# Nanobody mutations against RecX

The target was regulatory protein RecX from Desulfuromonas sp.

Target sequence: MRNSRSTESDPRAAALRLLTGRDRSEAEVQKKLLQFGFSAEQAEDARNYCREYGYLDDQRYALDRARMLIRSGCGVGAKVLLDLRRRGIEESMAQAALAQAGEEFDTLALLQEQLERRFPGFDYRRANDKLKRRVVSYFQRRGYLLDQIFSVLHGNGESS

Starting nanobody, numbered sequentially: QVQLQESGGGLVQAGGSLRLSCAASGSISEILAMGWYRQAPGKQRELLASILLGGRALYADSVKDRFTISRDNAKNTVYLQINSLKPEDTAVYYCNSLVLGYDGDTGAYWGQGTQVTVSS

Predicted structure:
């Protein structure tokens, strides 16, 4: 059953309206059009139309999404790949997007900035074990590797 | 039926700027998107910049730091400011509009194109 916000009978216009607010992956647009009650053939036609005119582009979506996740501090590395996979991005495309976006950022500098902001005054040598585990876990959940985390934590408190 | 009128192309030296304009007129229920494309000889037509319904702008990665799209909703007109032009930007620049017709179908309309030539 179509929802009240989708009175559109033309699948192409419906797809374009989904794209007015933000960029979306091919998979998301397909899913939304099926939820609106369009057939799979209608949804494919609408996606082909949007792609023909450049309004739908998984390569652009993946790159922009990776940039946003890294810049905002939501994730790096494997965390970005998992996010892109959930968005339906093809694996080789997701890897390329992460590689390109990752080159635009200094990963250790991002880690350092987040450490200072989220855990002000943290001193690895003075912190108890509970706090140490909390800090390490925080960055691990965001996709940082342990050697990256400890590189920054062991350097915490050095002159900059 | 929808007509697109482009203007603003021409010959410019490398490093220069141009402002392209595109006005839409005719039987329009709703403009879903307006945008600028270009096509160099032997190349495929590529989207450079667009404004979708609601005002969101989209830019090709290759031009996002040099080109700026804007819209005058009252005139159904979009503008493309193209700065720091390079010989590689030489192409025919096309305006496109994706329009919801009164029949409920979405149509695509193209201008005739305006030549931009960048000399070294």
């Amino acid at each position: 059953m179509r929802n009240s916000r989708s009175t559109e009978s033309d699948p192409r216009a419906a797809a374009l309206r989904l794209l007015t607010g933000r960029d979306r992956s091919e998979a998301e647009v397909q899913k939304k059009l099926l939820q609106f009650g369009f057939s799979a053939e209608q949804a494919e036609d609408a996606r082909n139309y949007c792609r023909e005119y450049g309004y739908l582009d998984d390569q652009r979506y993946a790159l922009d999404r990776a940039r946003m996740l890294i810049r905002s501090g939501c994730g790096v590395g494997a965390k970005v790949l998992l996010d892109l996979r959930r968005r339906g991005i093809e694996e080789s495309m997701a890897q390329a997007a992460l590689a390109q976006a990752g080159e635009e950022f200094d990963t250790l500098a991002l880690l350092q900035e987040q450490l200072e902001r989220r855990f002000p005054g943290f001193d690895y040598r003075r912190a108890n074990d509970k706090l140490k585990r909390r800090v390490v876990s925080y960055f691990q959940r965001r996709g940082y590797l342990l050697d990256q985390i400890f590189s920054v934590l062991h350097g915490n408190g050095e002159s900059s | 039926q929808v007509q697109l009128q482009e203007s603003g192309g021409g010959l410019v030296q490398a490093g220069g700027s141009l402002r392209l304009s595109c006005a839409a007129s005719g039987s329009i229920s709703e403009i879903l998107a307006m945008g600028w494309y270009r096509q160099a000889p032997g190349k495929q037509r590529e989207l450079l910049a667009s404004i979708l319904l609601g005002g969101r702008a989209l830019y090709a990665d290759s031009v996002k730091d040099r080109f700026t799209i804007s819209r005058d909703n009252a005139k159904n007109t979009v503008y493309l400011q193209i700065n720091s032009l390079k010989p590689e930007d030489t192409a025919v620049y096309y305006c496109n509009s994706l329009v919801l017709g009164y029949d409920g179908d979405t149509g695509a309309y193209w201008g005739q194109g305006t030549q931009v030539t960048v000399s070294s």

All structures and binding outcomes here were estimated by computation, and none was measured.

## Round 1: leucine 98 to valine

With leucine 98 changed to valine, interaction with the target was predicted to be disfavoured. In CDR3, Leu98 had rested against the target's Leu16, Tyr49, Tyr53 and Tyr55. The variant could not be placed reliably, perhaps because valine was too short to fill this hydrophobic patch. The starting design remained the template.

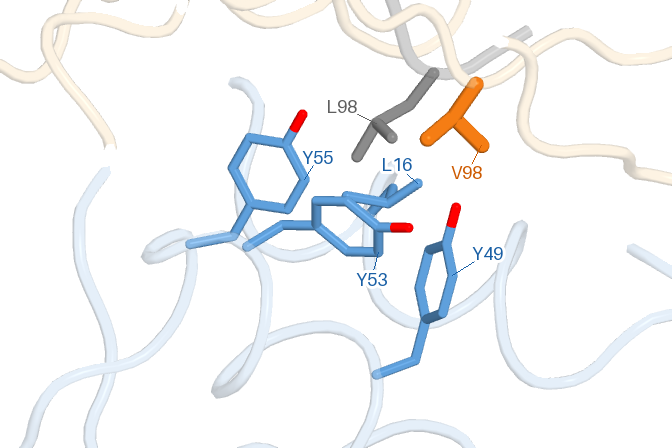
Leucine 98 to valine, with the old side chain gray, the new one orange, and target Leu16, Tyr49, Tyr53 and Tyr55 blue. Here and below, any dashes link polar atoms that lie close in one sampled model; the text counts only contacts that most of the models share.

## Round 2: glycine 35 to lysine

Introducing glycine 35 to lysine gave much looser predicted binding. Gly35 in CDR1 had only grazed the target's Tyr55. No dependable binding arrangement emerged, and there may have been no room for a long, charged side chain beside that ring.

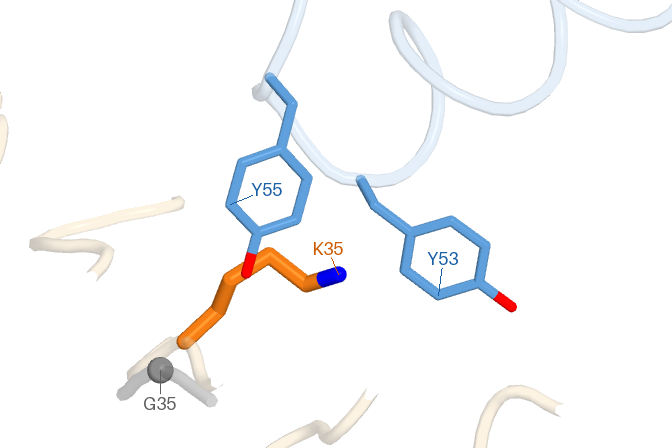
Glycine 35 to lysine, overlaid on the template's pose, near target Tyr53 and Tyr55.

## Round 3: alanine 57 to lysine, leucine 100 to phenylalanine

With alanine 57 changed to lysine and leucine 100 to phenylalanine, the target was expected to be held far more tightly. In CDR3, Leu100 had only brushed target Glu8 and Arg17, whereas Phe100 lay against Thr7 and Ala13. Position 57 in CDR2 made no lasting contact either way, though neighbouring Arg56 reached target Asp23. The ring's broader surface was a plausible cause, but neither mutation was tested alone. Both entered the template.

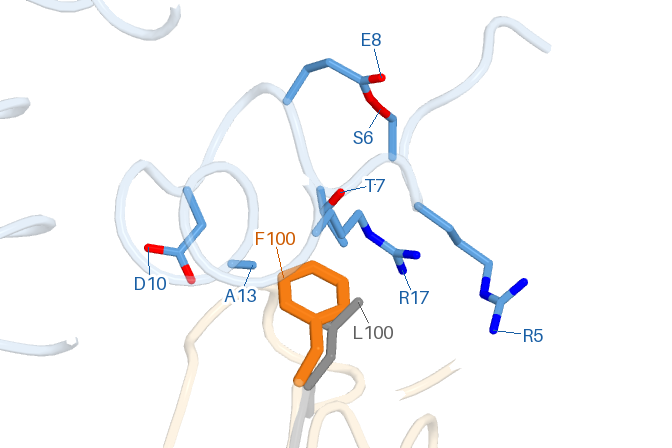
Leucine 100 to phenylalanine, near target Thr7, Glu8, Ala13 and Arg17.

## Round 4: leucine 53 to threonine, leucine 98 to asparagine

Under leucine 53 to threonine and leucine 98 to asparagine, the modelled interaction was strongly disfavoured. Leu53 in CDR2 had scarcely met target Arg17 and Thr20, while Leu98 had occupied the tyrosine-rich patch. The variant's position was uncertain. A polar amide would suit that patch poorly, although the threonine may also have contributed.

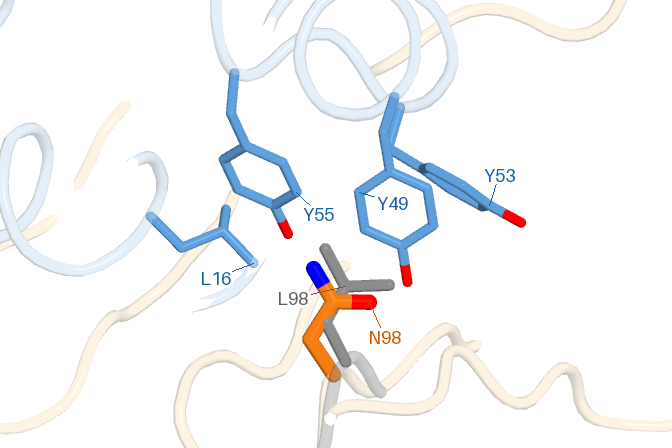
Leucine 98 to asparagine, overlaid on the template's pose, among target Leu16, Tyr49, Tyr53 and Tyr55.

## Round 5: glycine 107 to proline, alanine 108 to valine

Introducing glycine 107 to proline and alanine 108 to valine in CDR3 loosened predicted binding sharply. Pro107, like glycine, only skimmed target Tyr49, and Val108 added Tyr49 to alanine's contact with Tyr53. Despite some gains elsewhere, the binder's Glu30 lost its salt bridge to target Arg17, and its Tyr37 and Asn96 stopped packing against target Tyr53. A stiffer, bulkier loop may have shifted the whole interface.

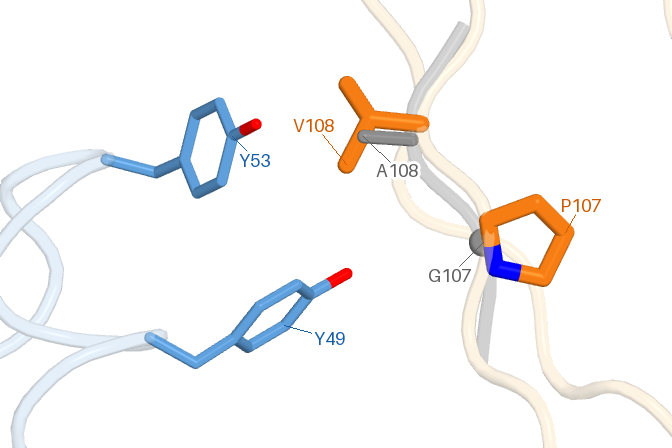
Glycine 107 to proline and alanine 108 to valine, beside target Tyr49 and Tyr53.

## Round 6: threonine 106 to valine

With threonine 106 changed to valine, the target was predicted to be held more tightly. In CDR3, Thr106 had touched target Tyr49 and hydrogen-bonded through its side chain to Asp10 and the backbone of Ala13. Valine gave up those bonds, kept the backbone bond to Asp10, and nestled against Arg12, Ala13, Leu16 and Tyr49. As the two residues are similar in shape, the site appeared to prefer a methyl to a hydroxyl. Val106 joined the template.

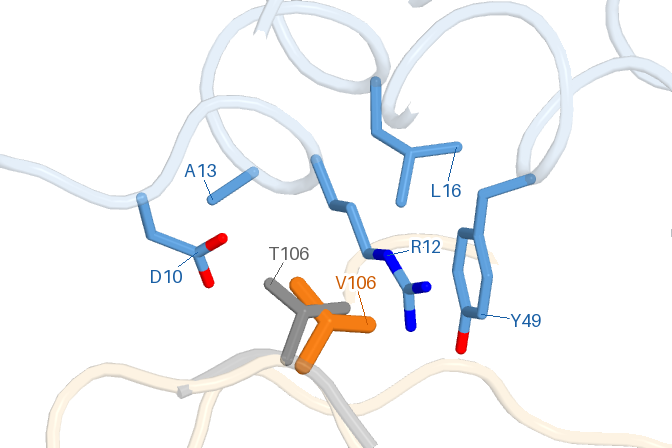
Threonine 106 to valine, among target Asp10, Arg12, Ala13, Leu16 and Tyr49.

## Round 7: alanine 33 to threonine

Under alanine 33 to threonine, the computed interaction was heavily disfavoured. Thr33 in CDR1 kept alanine's contact with target Tyr55 and added a hydrogen bond to it. However, the binder's Leu58 came away from target Arg60, and its Val106 from Leu16. The extra bulk may have pushed the surfaces apart, costing more than the bond supplied.

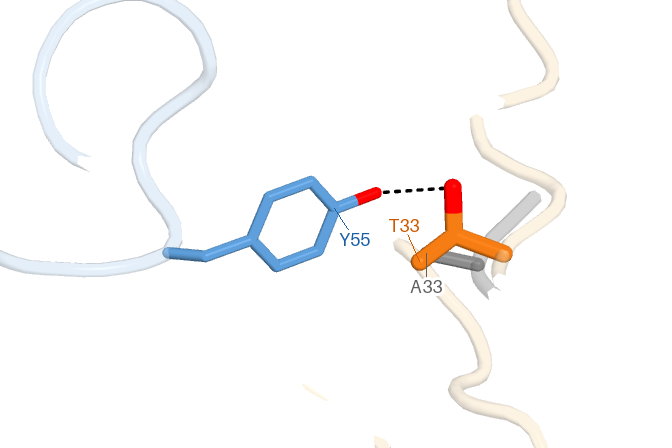
Alanine 33 to threonine, beside target Tyr55.

## Round 8: leucine 98 to tyrosine, valine 106 to tyrosine

Introducing tyrosine in place of both leucine 98 and valine 106 gave far looser predicted binding. The original side chains had shared the target's Leu16 and Tyr49. The variant had no trustworthy placement, possibly because two large rings overfilled that space.

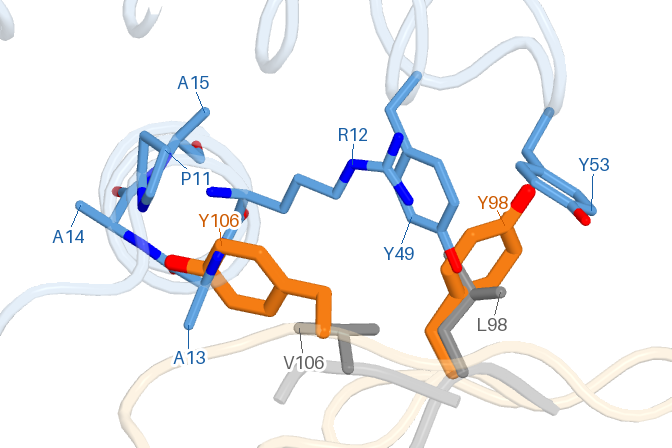
Leucine 98 and valine 106 to tyrosine, overlaid on the template's pose, near target Arg12, Ala13, Tyr49 and Tyr53.

## Round 9: leucine 52 to proline, arginine 56 to isoleucine

With leucine 52 changed to proline and arginine 56 to isoleucine, the target was expected to be held much more weakly. In CDR2, Leu52 had covered target Leu19, Thr20 and Tyr55, while Arg56 had hydrogen-bonded to the Leu19 backbone and formed a salt bridge with Asp23. No convincing complex was found. Isoleucine's side chain cannot make those polar contacts, and proline may have distorted the loop.

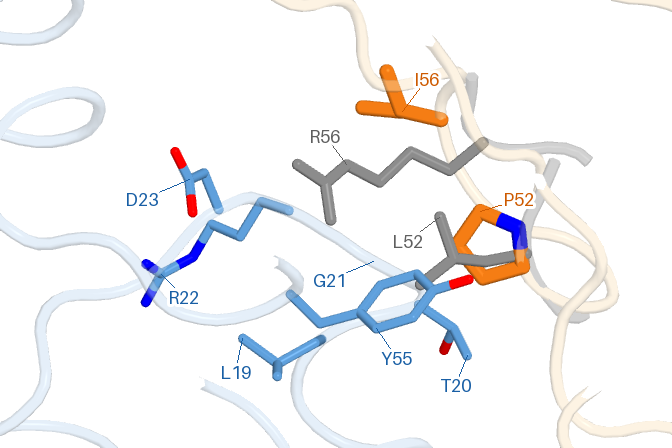
Leucine 52 to proline and arginine 56 to isoleucine, near target Leu19, Thr20, Arg22, Asp23 and Tyr55.

## Round 10: leucine 53 to alanine, valine 106 to threonine

Under leucine 53 to alanine and valine 106 to threonine, interaction was predicted to be disfavoured. Ala53 remained marginal, grazing target Thr20. Thr106 regained a side-chain hydrogen bond to target Asp10 but lost valine's contacts with Arg12, Ala13 and Leu16. The binder also lost hydrogen bonding from Ser50 to target Tyr55 and the Arg56 salt bridge. This agreed with round 6, although the alanine's share was unknown.

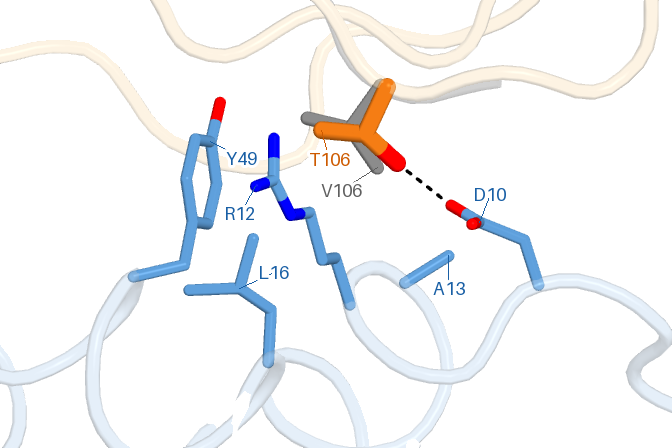
Valine 106 to threonine, among target Asp10, Arg12, Ala13, Leu16 and Tyr49.

## Round 11: leucine 52 to isoleucine, phenylalanine 100 to arginine

Introducing leucine 52 to isoleucine and phenylalanine 100 to arginine loosened modelled binding. Ile52 kept target Thr20 and Tyr55 but no longer reached Leu19. Arg100 traded contact with target Ala13 for a salt bridge to Glu8, which also put it near the positive Arg17. Lost packing and charge repulsion could each have outweighed the new bridge.

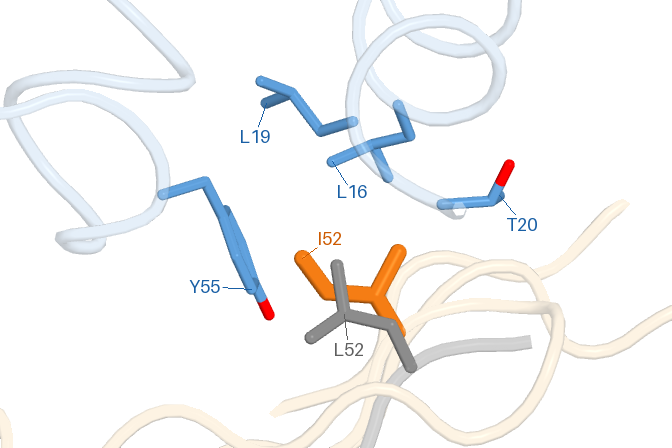
Leucine 52 to isoleucine, near target Leu16, Leu19, Thr20 and Tyr55.

## Round 12: valine 106 to proline, alanine 108 to arginine

With valine 106 changed to proline and alanine 108 to arginine, the predicted hold on the target was far weaker. Val106 had bonded through its backbone to target Asp10, and Ala108 had sat against Tyr53. The variant's placement was unreliable. Proline lacks the amide hydrogen that such a bond may need, and arginine may have crowded Tyr53.

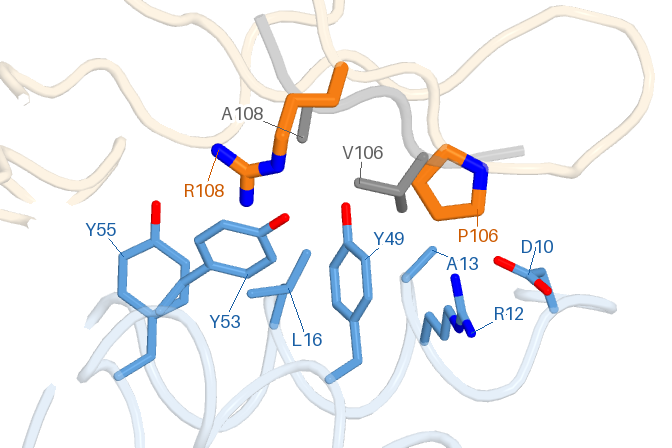
Valine 106 to proline and alanine 108 to arginine, near target Asp10, Arg12, Tyr49 and Tyr53.

## Round 13: leucine 52 to phenylalanine, aspartate 105 to tryptophan

Under leucine 52 to phenylalanine and aspartate 105 to tryptophan, the computed interaction was favoured. Phe52 covered target Leu19, Thr20 and Tyr55, as leucine had. In CDR3, Asp105 had sat near the like-charged target Asp10, whereas Trp105 leaned against it. The binder's Arg56 lost its bridge to Asp23 but also moved away from the positive Arg60. Relieved repulsion or fuller packing might explain the gain, and both mutations entered the template.

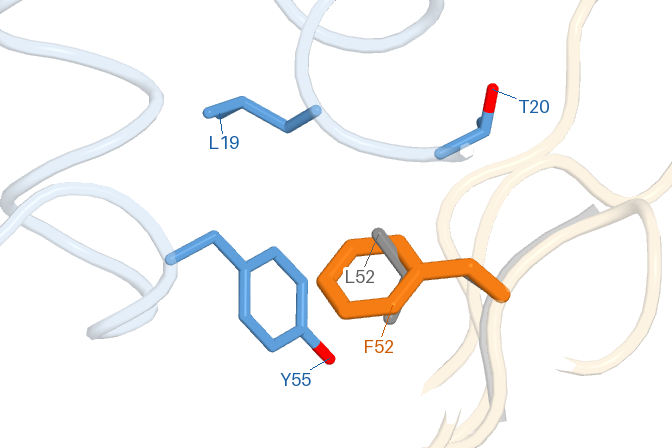
Leucine 52 to phenylalanine, against target Leu19, Thr20 and Tyr55.

## Round 14: valine 106 to tyrosine

Introducing valine 106 to tyrosine gave looser predicted binding. Tyr106 hydrogen-bonded to target Arg12 but lost the backbone bond to Asp10 and the contacts with Ala13 and Leu16. The binder's Leu98 also left target Tyr49, and its Trp105 left Asp10. The ring seemed too large to sit where valine had.

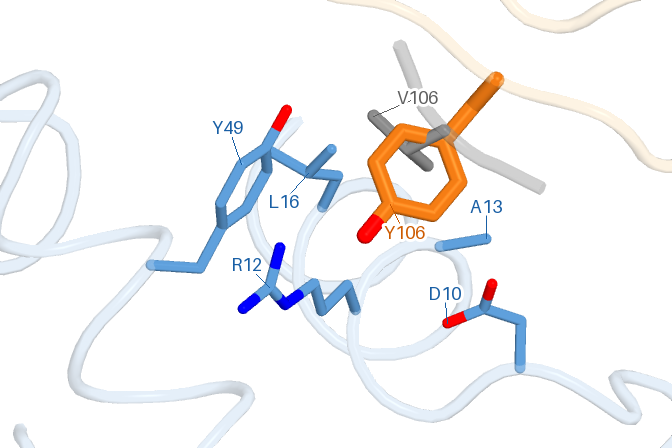
Valine 106 to tyrosine, among target Asp10, Arg12, Ala13, Leu16 and Tyr49.

## Round 15: serine 50 to arginine, leucine 98 to glycine

With serine 50 changed to arginine and leucine 98 to glycine, the target was expected to be held far more weakly. Ser50 in CDR2 had hydrogen-bonded to target Tyr55, which Leu98 also touched. No reliable complex emerged. Glycine presumably left the hydrophobic patch unfilled, while arginine may have crowded Tyr55.

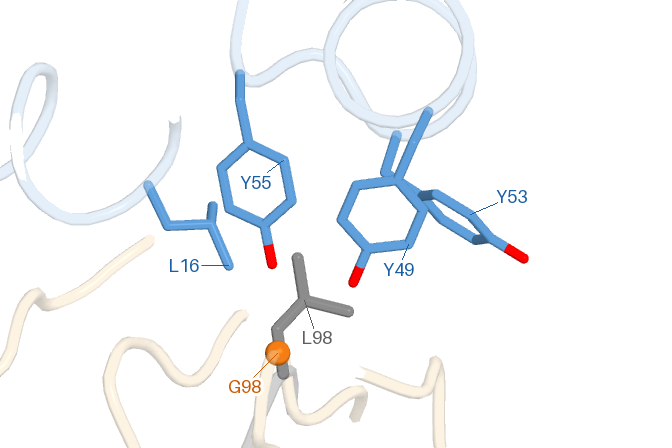
Leucine 98 to glycine, near target Leu16, Tyr49, Tyr53 and Tyr55.

## The resulting design

The round 13 template was best overall, with a confidently modelled interface and much stronger predicted binding than the start. It carried Phe52, Lys57, Phe100, Trp105 and Val106.

Final sequence: QVQLQESGGGLVQAGGSLRLSCAASGSISEILAMGWYRQAPGKQRELLASIFLGGRKLYADSVKDRFTISRDNAKNTVYLQINSLKPEDTAVYYCNSLVFGYDGWVGAYWGQGTQVTVSS

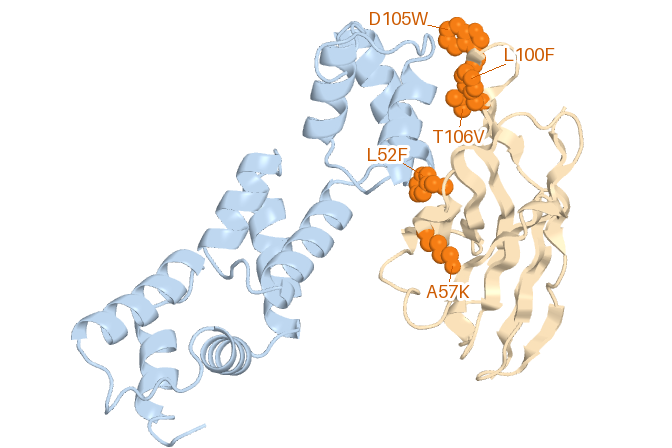
The final complex, with the target pale blue, the binder pale orange, and side chains that differ from the start as orange spheres.

## What RecX wants from a binder

The predictions favoured close hydrophobic packing around target Leu16, Tyr49, Tyr53 and Tyr55. Binder position 98 suited leucine, since every variant replacing it fared worse, though only valine was tested alone. Position 106 favoured compact, nonpolar valine, with its backbone bonded to target Asp10. Aromatic residues at binder positions 52, 100 and 105 accompanied gains, each as part of a pair of mutations.

The best model also kept binder framework residues Tyr37 and Trp110 against target Tyr53. Its polar contacts included binder Glu30 with target Arg17, Ser50 with Tyr55, Arg56 with the Leu19 backbone, and Asp61 with Arg67.

The predictions argued against enlarging binder Ala33 or Gly35 beside target Tyr55 and, less directly, against bulk at 50 or 108 and proline at 52, 106 or 107. They did not favour adding a hydrogen bond or salt bridge at the expense of existing packing.